The target was an Agenet domain-containing protein from Gossypium.

Target sequence: MMESETDNAEASKAGTGNILEESDQKTKEKEEEFSEGAHVEVTNIDGDGSNPAWFAATIVKPVGNNRYLIRFETLRTEDDTGFLEKEMDSLHIRPPPPHIPVPHQFKMFDNVDALYKGGWWKGIITRVLPRGSRYKVHFDNNGKVMEFKHSDLRLHLDWIDRKWTKPSPGVHL

Starting binder sequence: QLSEKEKRLKKKKEILIIFYEDYEEFKKKLEKDDDDDDDDDEYLDFEYQIKEIYNAAYFSKNPEFRELFDELFDSQ

This is the structural model for those sequences.
């Protein structure tokens, strides 16, 4: 609940001041959620909402009104001269997921993100192939099952209400 | 309007069915070629995964999952 209220100028000396409670009237200086140069992930949320992809990106600069110019780290311009840049609302931007050690083997029923065409797509392991180097992953958004290398998978975390949510124990039967 | 618990159960049942279908297709493959060393490794990996699912279903708090497992694998 950020309130447009007057974030005060004394917070402009942000050494340790951001630890102070926000109950005090802050000066007009608005804290940006993402700093220039920050690594983030971005999405096109308004598909059917059930399984959006998240793409690695860098914050180029804030542009006001909770919007940012971002540069994709994987998606390139049509003429292939550079990486695509786009202005996006902060609701379509998240910090990179916290680091979770990648298990030596994923297990059936694990919720994962699979790296596909430059983005991370949520899916569920349906099959561990021999020697645990490859996996079949089911994607709700299109009903397809596709095969991925271990290195193209990561454990999934939910991004809900602008917070990382610990994995549900529901993976366990 | 399913609860989160019901959604997870429905999903686990769907995934089990997808795994079962892979197993059935693998068994059809065995009818055509019994000299492939990769088939032996894959057979053992299926057996291991079925055993893991059986153990999880046996200790599951969700009888519907155990019932589905039994329907798919005991009818073989």
């Amino acid at each position: 609940m950020m309130e447009s209220e007057t974030d005060n100028a004394e917070a402009s000396k942000a050494g340790t001041g951001n630890i102070l409670e926000e109950s005090d009237q802050k000066t007009k200086e608005k804290e940006e959620e993402f700093s220039e140069g920050a690594h983030v992930e971005v999405t096109n949320i308004d598909g059917d909402g059930s399984n959006p992809a998240w793409f690695a990106a860098t914050i180029v600069k804030p542009v006001g009104n909770n919007r940012y110019l971002i540069r994709f780290e994987t998606l390139r311009t049509e003429d292939d001269t550079g990486f695509l840049e786009k202005e996006m609302d902060s609701l379509h931007i998240r910090p990179p997921p916290p680091h979770i050690p990648v298990p030596h083997q994923f297990k059936m029923f694990d919720n994962v993100d699979a790296l596909y065409k430059g983005g991370w797509w949520k899916g569920i392991i349906t099959r561990v192939l021999p020697r645990g180097s490859r996996y079949k992953v089911h994607f709700d958004n299109n009903g397809k099952v596709m095969e991925f290398k271990h290195s193209d998978l990561r454990l999934h975390l939910d991004w809900i209400d602008r917070k990382w949510t610990k994995p549900s124990p529901g993976v366990h039967l | 309007q399913l609860s989160e618990k019901e959604k997870r159960l429905k999903k686990k049942k769907e995934i089990l069915i997808i795994f079962y279908e892979d197993y059935e297709e693998f068994k059809k493959k065995l009818e055509k070629d019994d000299d492939d060393d990769d088939d032996d490794d894959e057979y053992l990996d299926f057996e291991y995964q079925i055993k893991e699912i059986y153990n999880a279903a046996y200790f599951s708090k969700n009888p519907e999952f155990r019932e589905l497992f039994d329907e798919l694998f005991d009818s073989q």

All structures and binding outcomes described here were computed, and none was measured in an assay.

The first design made two edits to the starting binder, the initial reference: Glu14→Ile and Asp45→Phe. Glu14, on helix 1, lay near the like-charged target Asp140, and Asp45, on helix 2, rested against target Pro130. Predicted affinity decreased sharply. No reliable binding mode emerged, so the contacts could not show which edit was responsible.

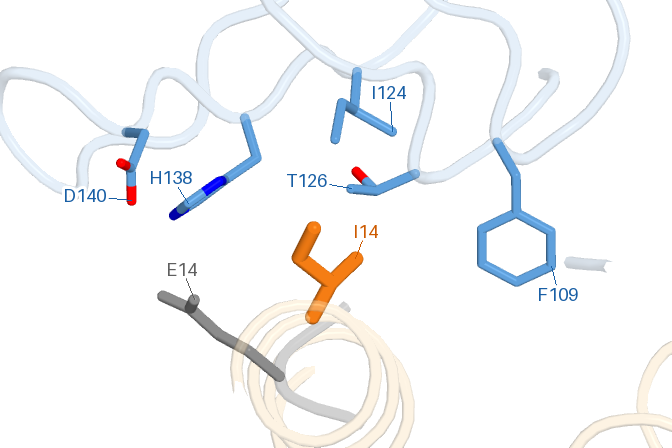
Glu14→Ile near target Ile124, His138 and Asp140, with the old side chain gray, the new one orange and target residues blue. The close-ups each come from a single predicted structure, whose polar contacts are dashed; the text follows the consensus of the predictions, so the two can differ.

Next came Asp33→Gly in a binder loop and Ala56→Gln on helix 2, where neither original residue touched the target consistently. The pair was predicted to boost binding and became the reference. Gly33 remained out of contact, while Gln56 grazed target Phe109 and Leu173. Binder Arg8, Asp22 and Glu42 gained packing against target Ser168, Lys136 and Arg127, respectively, suggesting a closer overall fit.

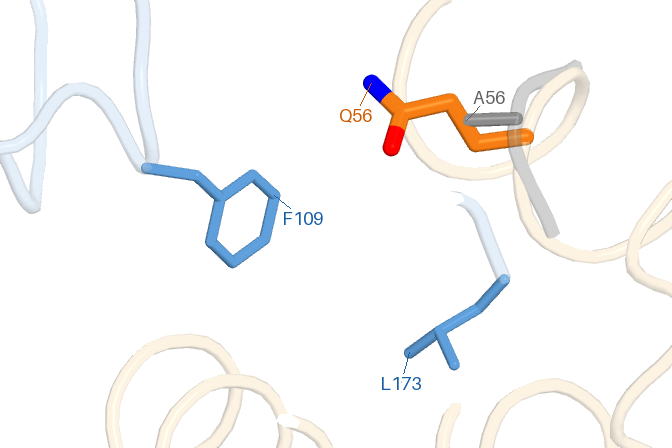
Ala56→Gln beside target Phe109 and Leu173.

The third design combined Phe19→Leu, Glu42→Asp and Ile53→Leu. Phe19 had lain against target Met108 and Arg127, Glu42 had touched Pro130 and formed a salt bridge with Arg127, and Ile53 had contacted Met108. This design was predicted to bind far worse, and it could not be placed dependably on the target. Each edit preserved charge or hydrophobicity, so side-chain length and shape probably mattered somewhere among them.

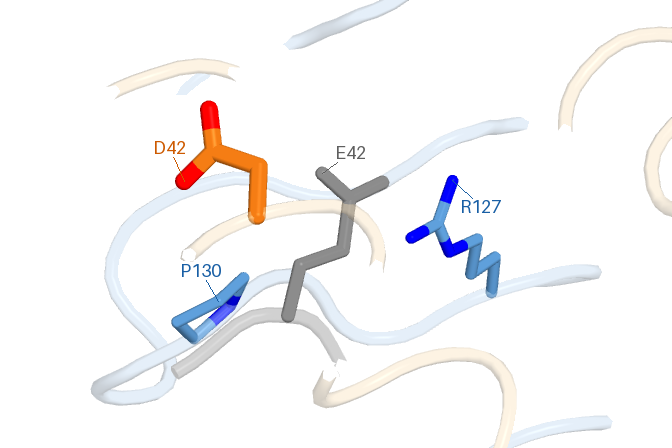
Glu42→Asp with target Arg127 and Pro130.

Arg8→Leu, Lys11→Arg and Phe46→Met followed. Arg8 had hydrogen-bonded to target Ser168 and touched Gly170 and Val171. Lys11 had contacted target Ile124 and paired with Asp140, while Phe46 leaned on Arg127. Together the edits were predicted to diminish binding. Arg11 added hydrogen bonds to target His138 and Met46 still met Arg127, but Leu8 kept only packing against Ser168. Losing the polar contact or the aromatic ring may have outweighed the gains.

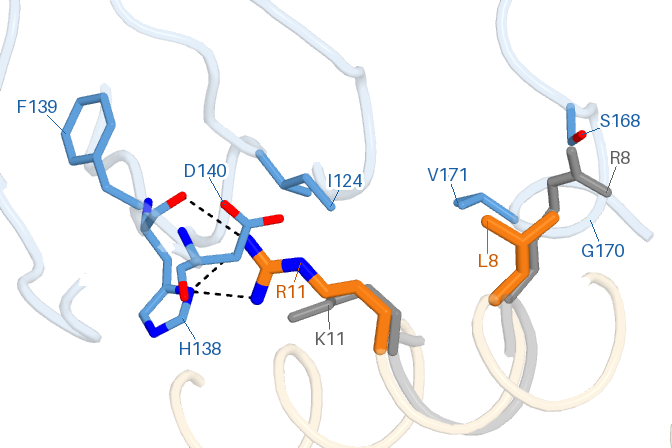
Lys11→Arg and Arg8→Leu with target His138, Asp140, Ser168, Gly170 and Val171.

The fifth design carried Leu9→Arg and Asp38→Tyr. Leu9 had no lasting contact with the target, and Asp38 only brushed its Arg131. Predicted affinity was essentially unchanged, and the reference stayed. Neither new residue engaged the target, which probably explained why such different chemistry was tolerated.

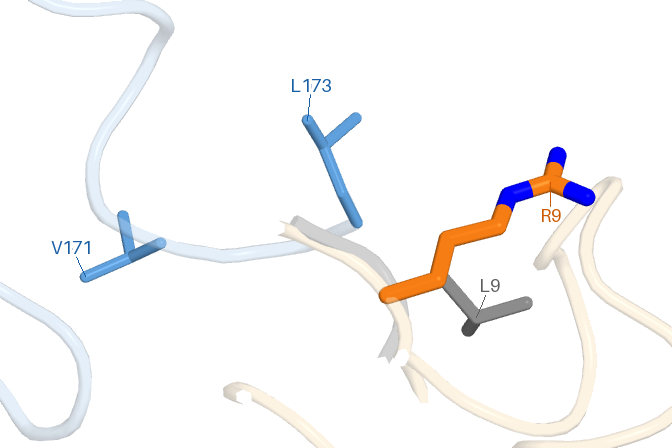
Leu9→Arg near target Val171 and Leu173.

Glu14→Asp and Asp38→Glu altered the lengths of two acidic binder residues, the first near target Asp140 and the second at the fringe of Arg131. Binding was predicted to stay about the same. Neither replacement made a persistent contact. Asp14 was clear of Asp140, so that repulsion appeared to have cost little.

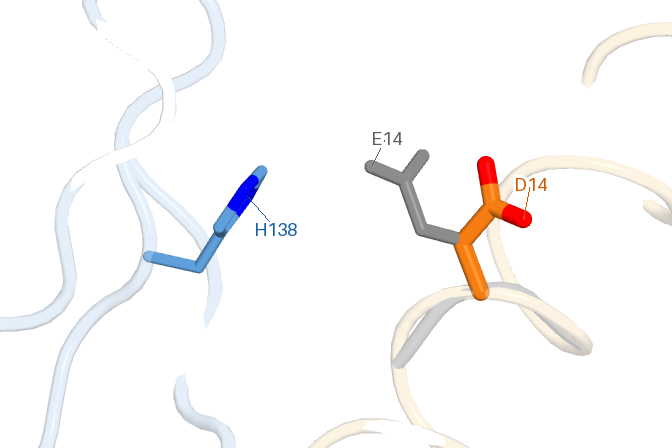
Glu14→Asp near target His138.

The seventh design introduced Arg8→Gln, Ile15→Ala and Asp41→Glu. Arg8 had bonded to target Ser168, Ile15 had sat against Phe109, Ile124, Thr126 and His138, and Asp41 had paired with Arg131. Predicted affinity increased, and all three edits entered the reference. Gln8 hydrogen-bonded to target Asn111 and touched Pro169 and Gly170. Ala15 retained Phe109 and Ile124, while Glu41 kept the salt bridge and reached Pro130. Binder Lys11 and Lys12 also gained hydrogen bonds, to target Asn111 and the Pro169 backbone respectively. The small alanine may have let helix 1 settle differently, though its contribution was not isolated.

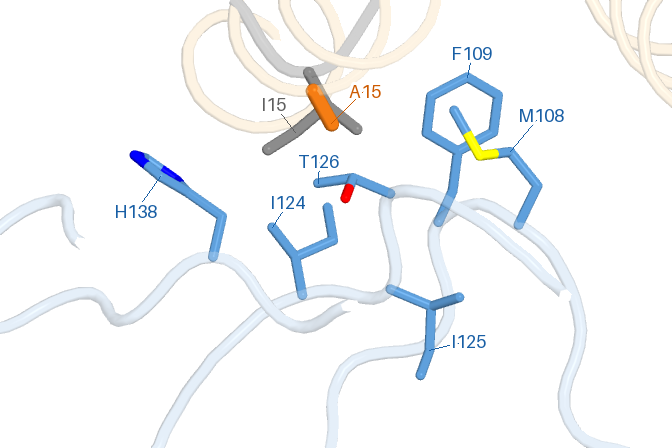
Ile15→Ala among target Phe109, Ile124, Thr126 and His138.

Glu4→Thr and Phe46→Pro were tried next. Glu4 had skimmed target Ser168, and Phe46 had rested on Arg127. The pair was predicted to diminish binding greatly. Thr4 behaved much like the glutamate, but Pro46 hardly reached Arg127. Binder Glu42 lost its salt bridge to that arginine, and Asp45 lost target Pro130. Proline lacks the backbone amide hydrogen that a helix needs, so it probably distorted helix 2.

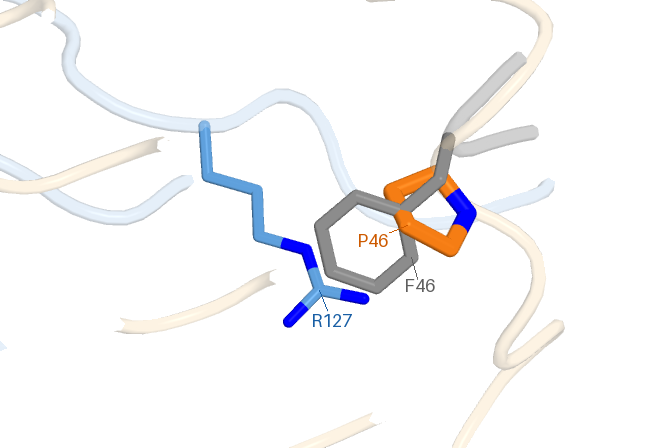
Phe46→Pro beside target Arg127.

The ninth design combined Leu9→Phe, Phe46→Ile and Phe65→Tyr. Leu9 now grazed target Gly170 and Val171, Phe46 met Arg127, and Phe65, on helix 3, contacted Phe109. It was predicted to bind worse. Phe9 touched target Val171, and Ile46 and Tyr65 kept their partners, but binder Lys12 lost its hydrogen bond to the Pro169 backbone. That loss may have contributed, as may replacing a flat ring well suited to lying against arginine.

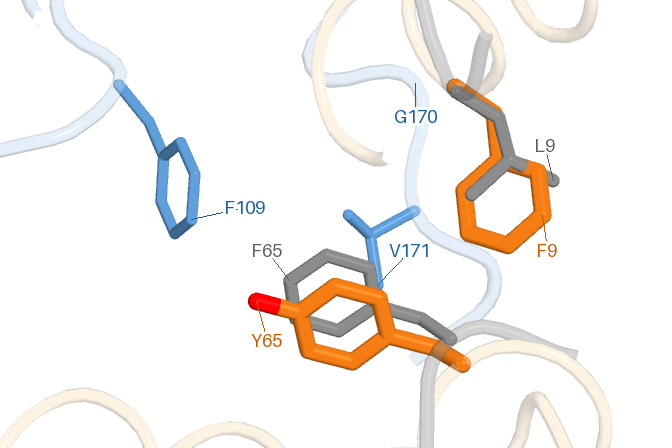
Leu9→Phe and Phe65→Tyr with target Phe109, Gly170 and Val171.

Ile18→Glu and Phe65→Ser made two hydrophobic binder positions polar. Ile18 had covered target Thr126, His138 and Val145, while Phe65 adjoined Phe109. Predicted affinity decreased. Glu18 kept the same neighbors, and Ser65 traded Phe109 for a hydrogen bond to the target Leu173 backbone. Binder Gln8 and Lys12 also lost contact with target Pro169. Partly burying a charge and giving up aromatic packing were both plausible costs.

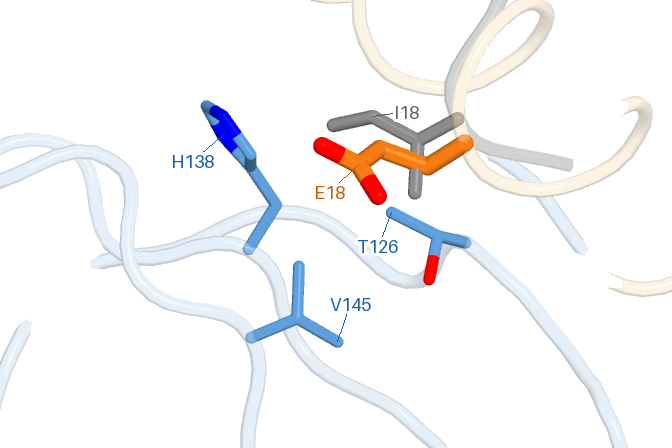
Ile18→Glu against target Thr126, His138 and Val145.

The eleventh design paired Ala15→Leu with Ile53→Gln. Ala15 had nestled against target Phe109 and Ile124, and Ile53 against Met108 and Phe109. These edits were predicted to diminish binding severely, leaving no trustworthy model of the complex. Leucine may have crowded helix 1, and glutamine may have been too polar for this hydrophobic patch.

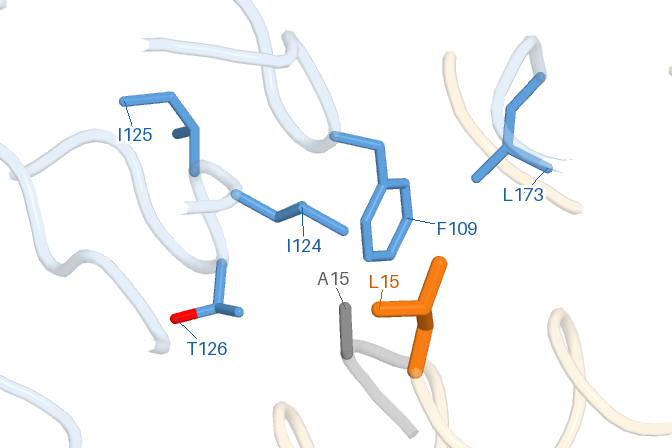
Ala15→Leu near target Phe109, Ile124 and Thr126.

Leu9→Gln and Ile53→Phe came next. Leu9 had been in marginal contact with target Gly170 and Val171, and Ile53 had spanned Met108 and Phe109. The design was predicted to bind worse. Gln9 touched target Val171, but Phe53 kept only Met108, and binder Gln56 also lost Phe109. The larger ring seemed to fit this patch less well despite being hydrophobic.

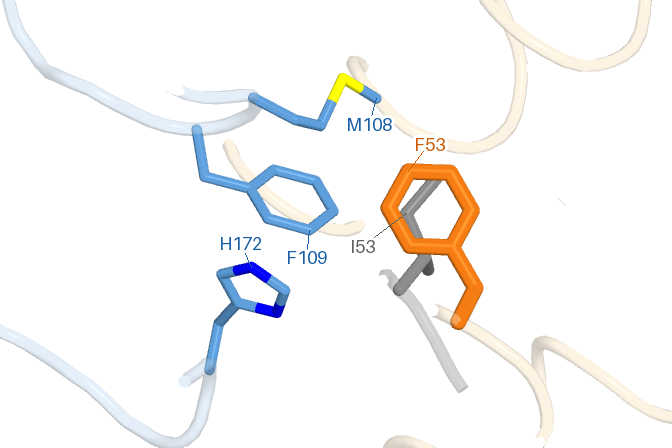
Ile53→Phe with target Met108 and Phe109.

The thirteenth design made Leu16→Met and Glu41→Asp. Leu16 had touched target Phe109, while Glu41 contacted Pro130 and paired with Arg131. Predicted affinity held roughly level, so neither edit was kept. Met16 still met Phe109, and Asp41 preserved the salt bridge without reaching Pro130. The charge at binder position 41 apparently mattered more than the extra length.

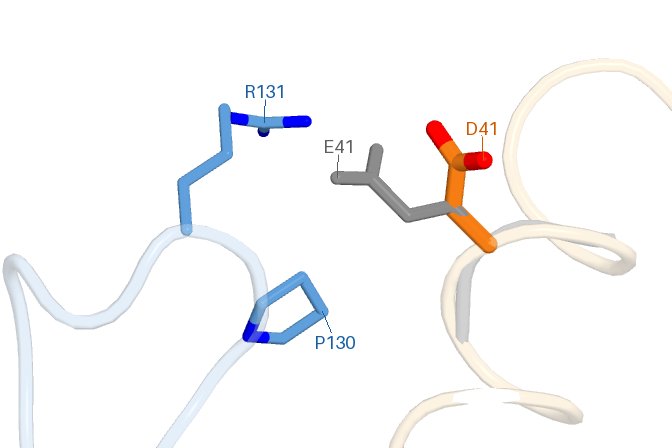
Glu41→Asp with target Pro130 and Arg131.

Glu21→Lys, Gln56→Leu and Asn62→Ala were then combined. Glu21 had no regular target partner, Gln56 touched target Phe109, and Asn62, in a binder loop, touched Val171. Binding was predicted to change little, and the reference stood. Lys21 stayed clear and Leu56 added target Leu173, but Ala62 gave up Val171, and binder Gln8 lost Pro169 and Gly170. Gains and losses may have canceled.

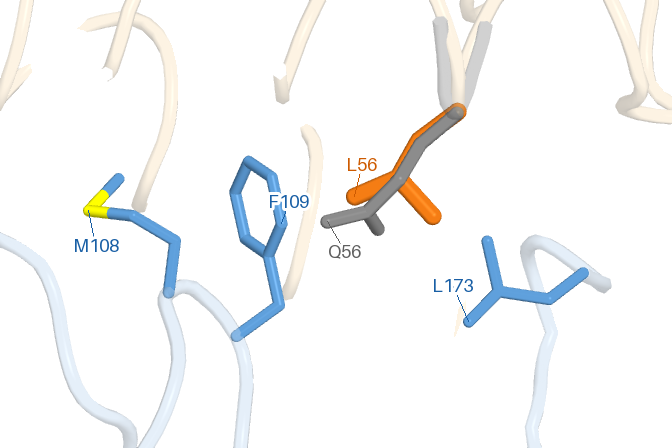
Gln56→Leu near target Met108, Phe109 and Leu173.

The fifteenth design carried Lys11→Arg, Glu14→Ile and Glu25→Lys. Lys11 had bonded to target Asn111, touched Ile124 and paired with Asp140, close to the like-charged Lys122. Glu14 had brushed target His138, and Glu25 had no stable contact. Predicted affinity was about the same. Arg11 kept the salt bridge but lost Asn111 and Ile124, Ile14 settled against His138, and Lys25 remained free. Because Ile14 was tolerated here, Phe45 became the likelier cause of the first design's drop, although the reference had since changed.

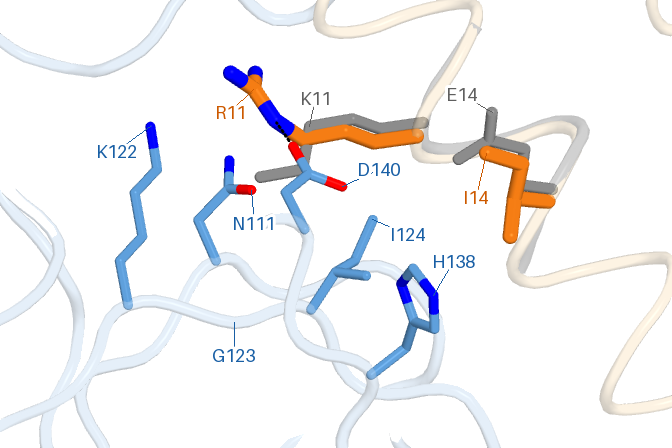
Lys11→Arg and Glu14→Ile with target Asn111, Lys122, Ile124, His138 and Asp140.

Lys12→Met was next paired with Gln56→Leu. Both original residues had touched target Phe109, and Lys12 had also hydrogen-bonded to the Pro169 backbone. The edits were predicted to boost binding and were carried into the reference. Met12 contacted target Phe109, Gly170 and Val171, while Leu56 reached Phe109, Val171 and Leu173. Nonpolar side chains probably suited this hydrophobic surface well enough to repay the lost hydrogen bond, though neither edit was tested alone.

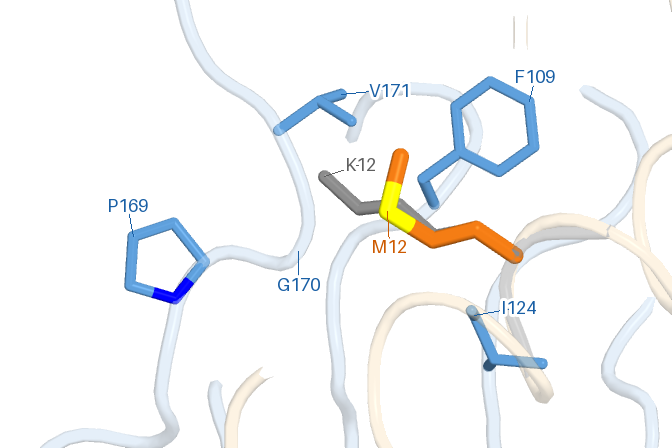
Lys12→Met with target Phe109, Pro169, Gly170 and Val171.

The seventeenth design introduced Met12→Phe and Asp45→Tyr. Met12 had bridged target Phe109, Gly170 and Val171, and Asp45 had rested against Pro130. Predicted affinity decreased. Phe12 exchanged Gly170 for Ile124, and Tyr45 spread along target Val128 to Arg131, hydrogen-bonding to the backbone of the latter. Elsewhere, binder Lys5, Gln8 and Asn62 lost their respective contacts with target Gly170, Asn111 and Val171. The bulky rings may have gained local contacts at the expense of the wider fit.

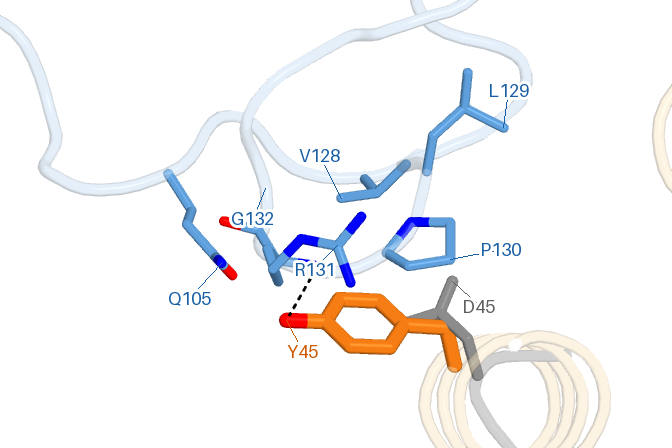
Asp45→Tyr beside target Val128, Leu129, Pro130 and Arg131.

Glu4→Gln and Ala15→Leu followed. Glu4 had only skimmed target Ser168, while Ala15 sat against Phe109 and Ile124. This design was predicted to bind far worse. Gln4 hydrogen-bonded to Ser168 and Leu15 kept the alanine's partners, but binder Lys5 lost target Gly170, and Gln8 lost Asn111 and Pro169. Leucine probably pushed helix 1 out of position, consistent with the eleventh design. Isoleucine had been accommodated in the starting binder, so shape likely mattered as well as size.

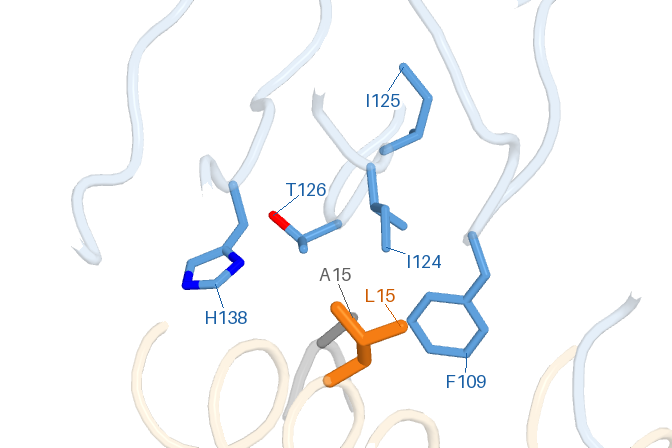
Ala15→Leu among target Phe109, Ile124, Thr126 and His138.

The best design overall was the sixteenth, which was predicted to bind far better than the starting binder and had a confidently modelled interface. It carried Arg8→Gln, Lys12→Met, Ile15→Ala, Asp33→Gly, Asp41→Glu and Ala56→Leu, the last by way of glutamine.

Final binder sequence: QLSEKEKQLKKMKEALIIFYEDYEEFKKKLEKGDDDDDDDEEYLDFEYQIKEIYNLAYFSKNPEFRELFDELFDSQ

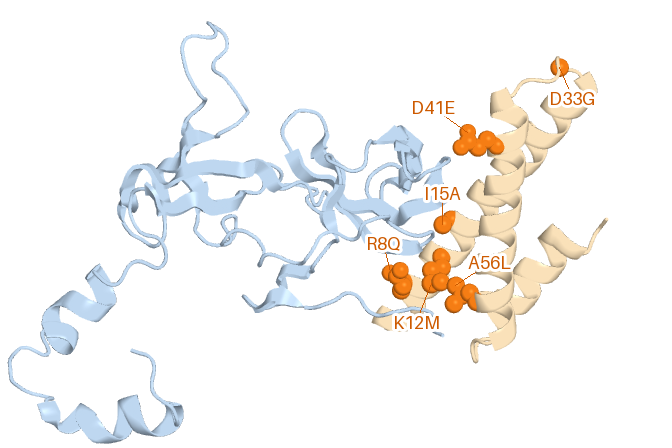
The whole final complex, with the target pale blue, the binder pale orange and side chains that differ from the start shown as orange spheres.

Overall, the predictions favored a closely fitted hydrophobic core around target Met108, Phe109, Ile124 and Val171. The binder supplied it with Met12, a small Ala15, Leu16, Phe19, Ile53, Leu56 and Phe65, while its Ile18 covered target Thr126, His138 and Val145. Polar side chains were favored around that core: binder Gln8 bonded to target Asn111, a positive residue at position 11 faced Asp140, and acidic residues at 22, 41 and 42 paired with Lys136, Arg131 and Arg127. On helix 2, the binder also held target Arg127 with the ring of Phe46, the Val128 backbone with Gln49, and Pro130 with the compact Asp45.

The predictions disfavored designs with leucine at binder position 15, aromatic rings at 12 or 45, a charge at 18, or the tested replacements of Phe46, Ile53 and Phe65, above all a proline within helix 2. Because edits always came in groups, these preferences were inferences, firmest where a pattern recurred, as at positions 15, 46 and 53.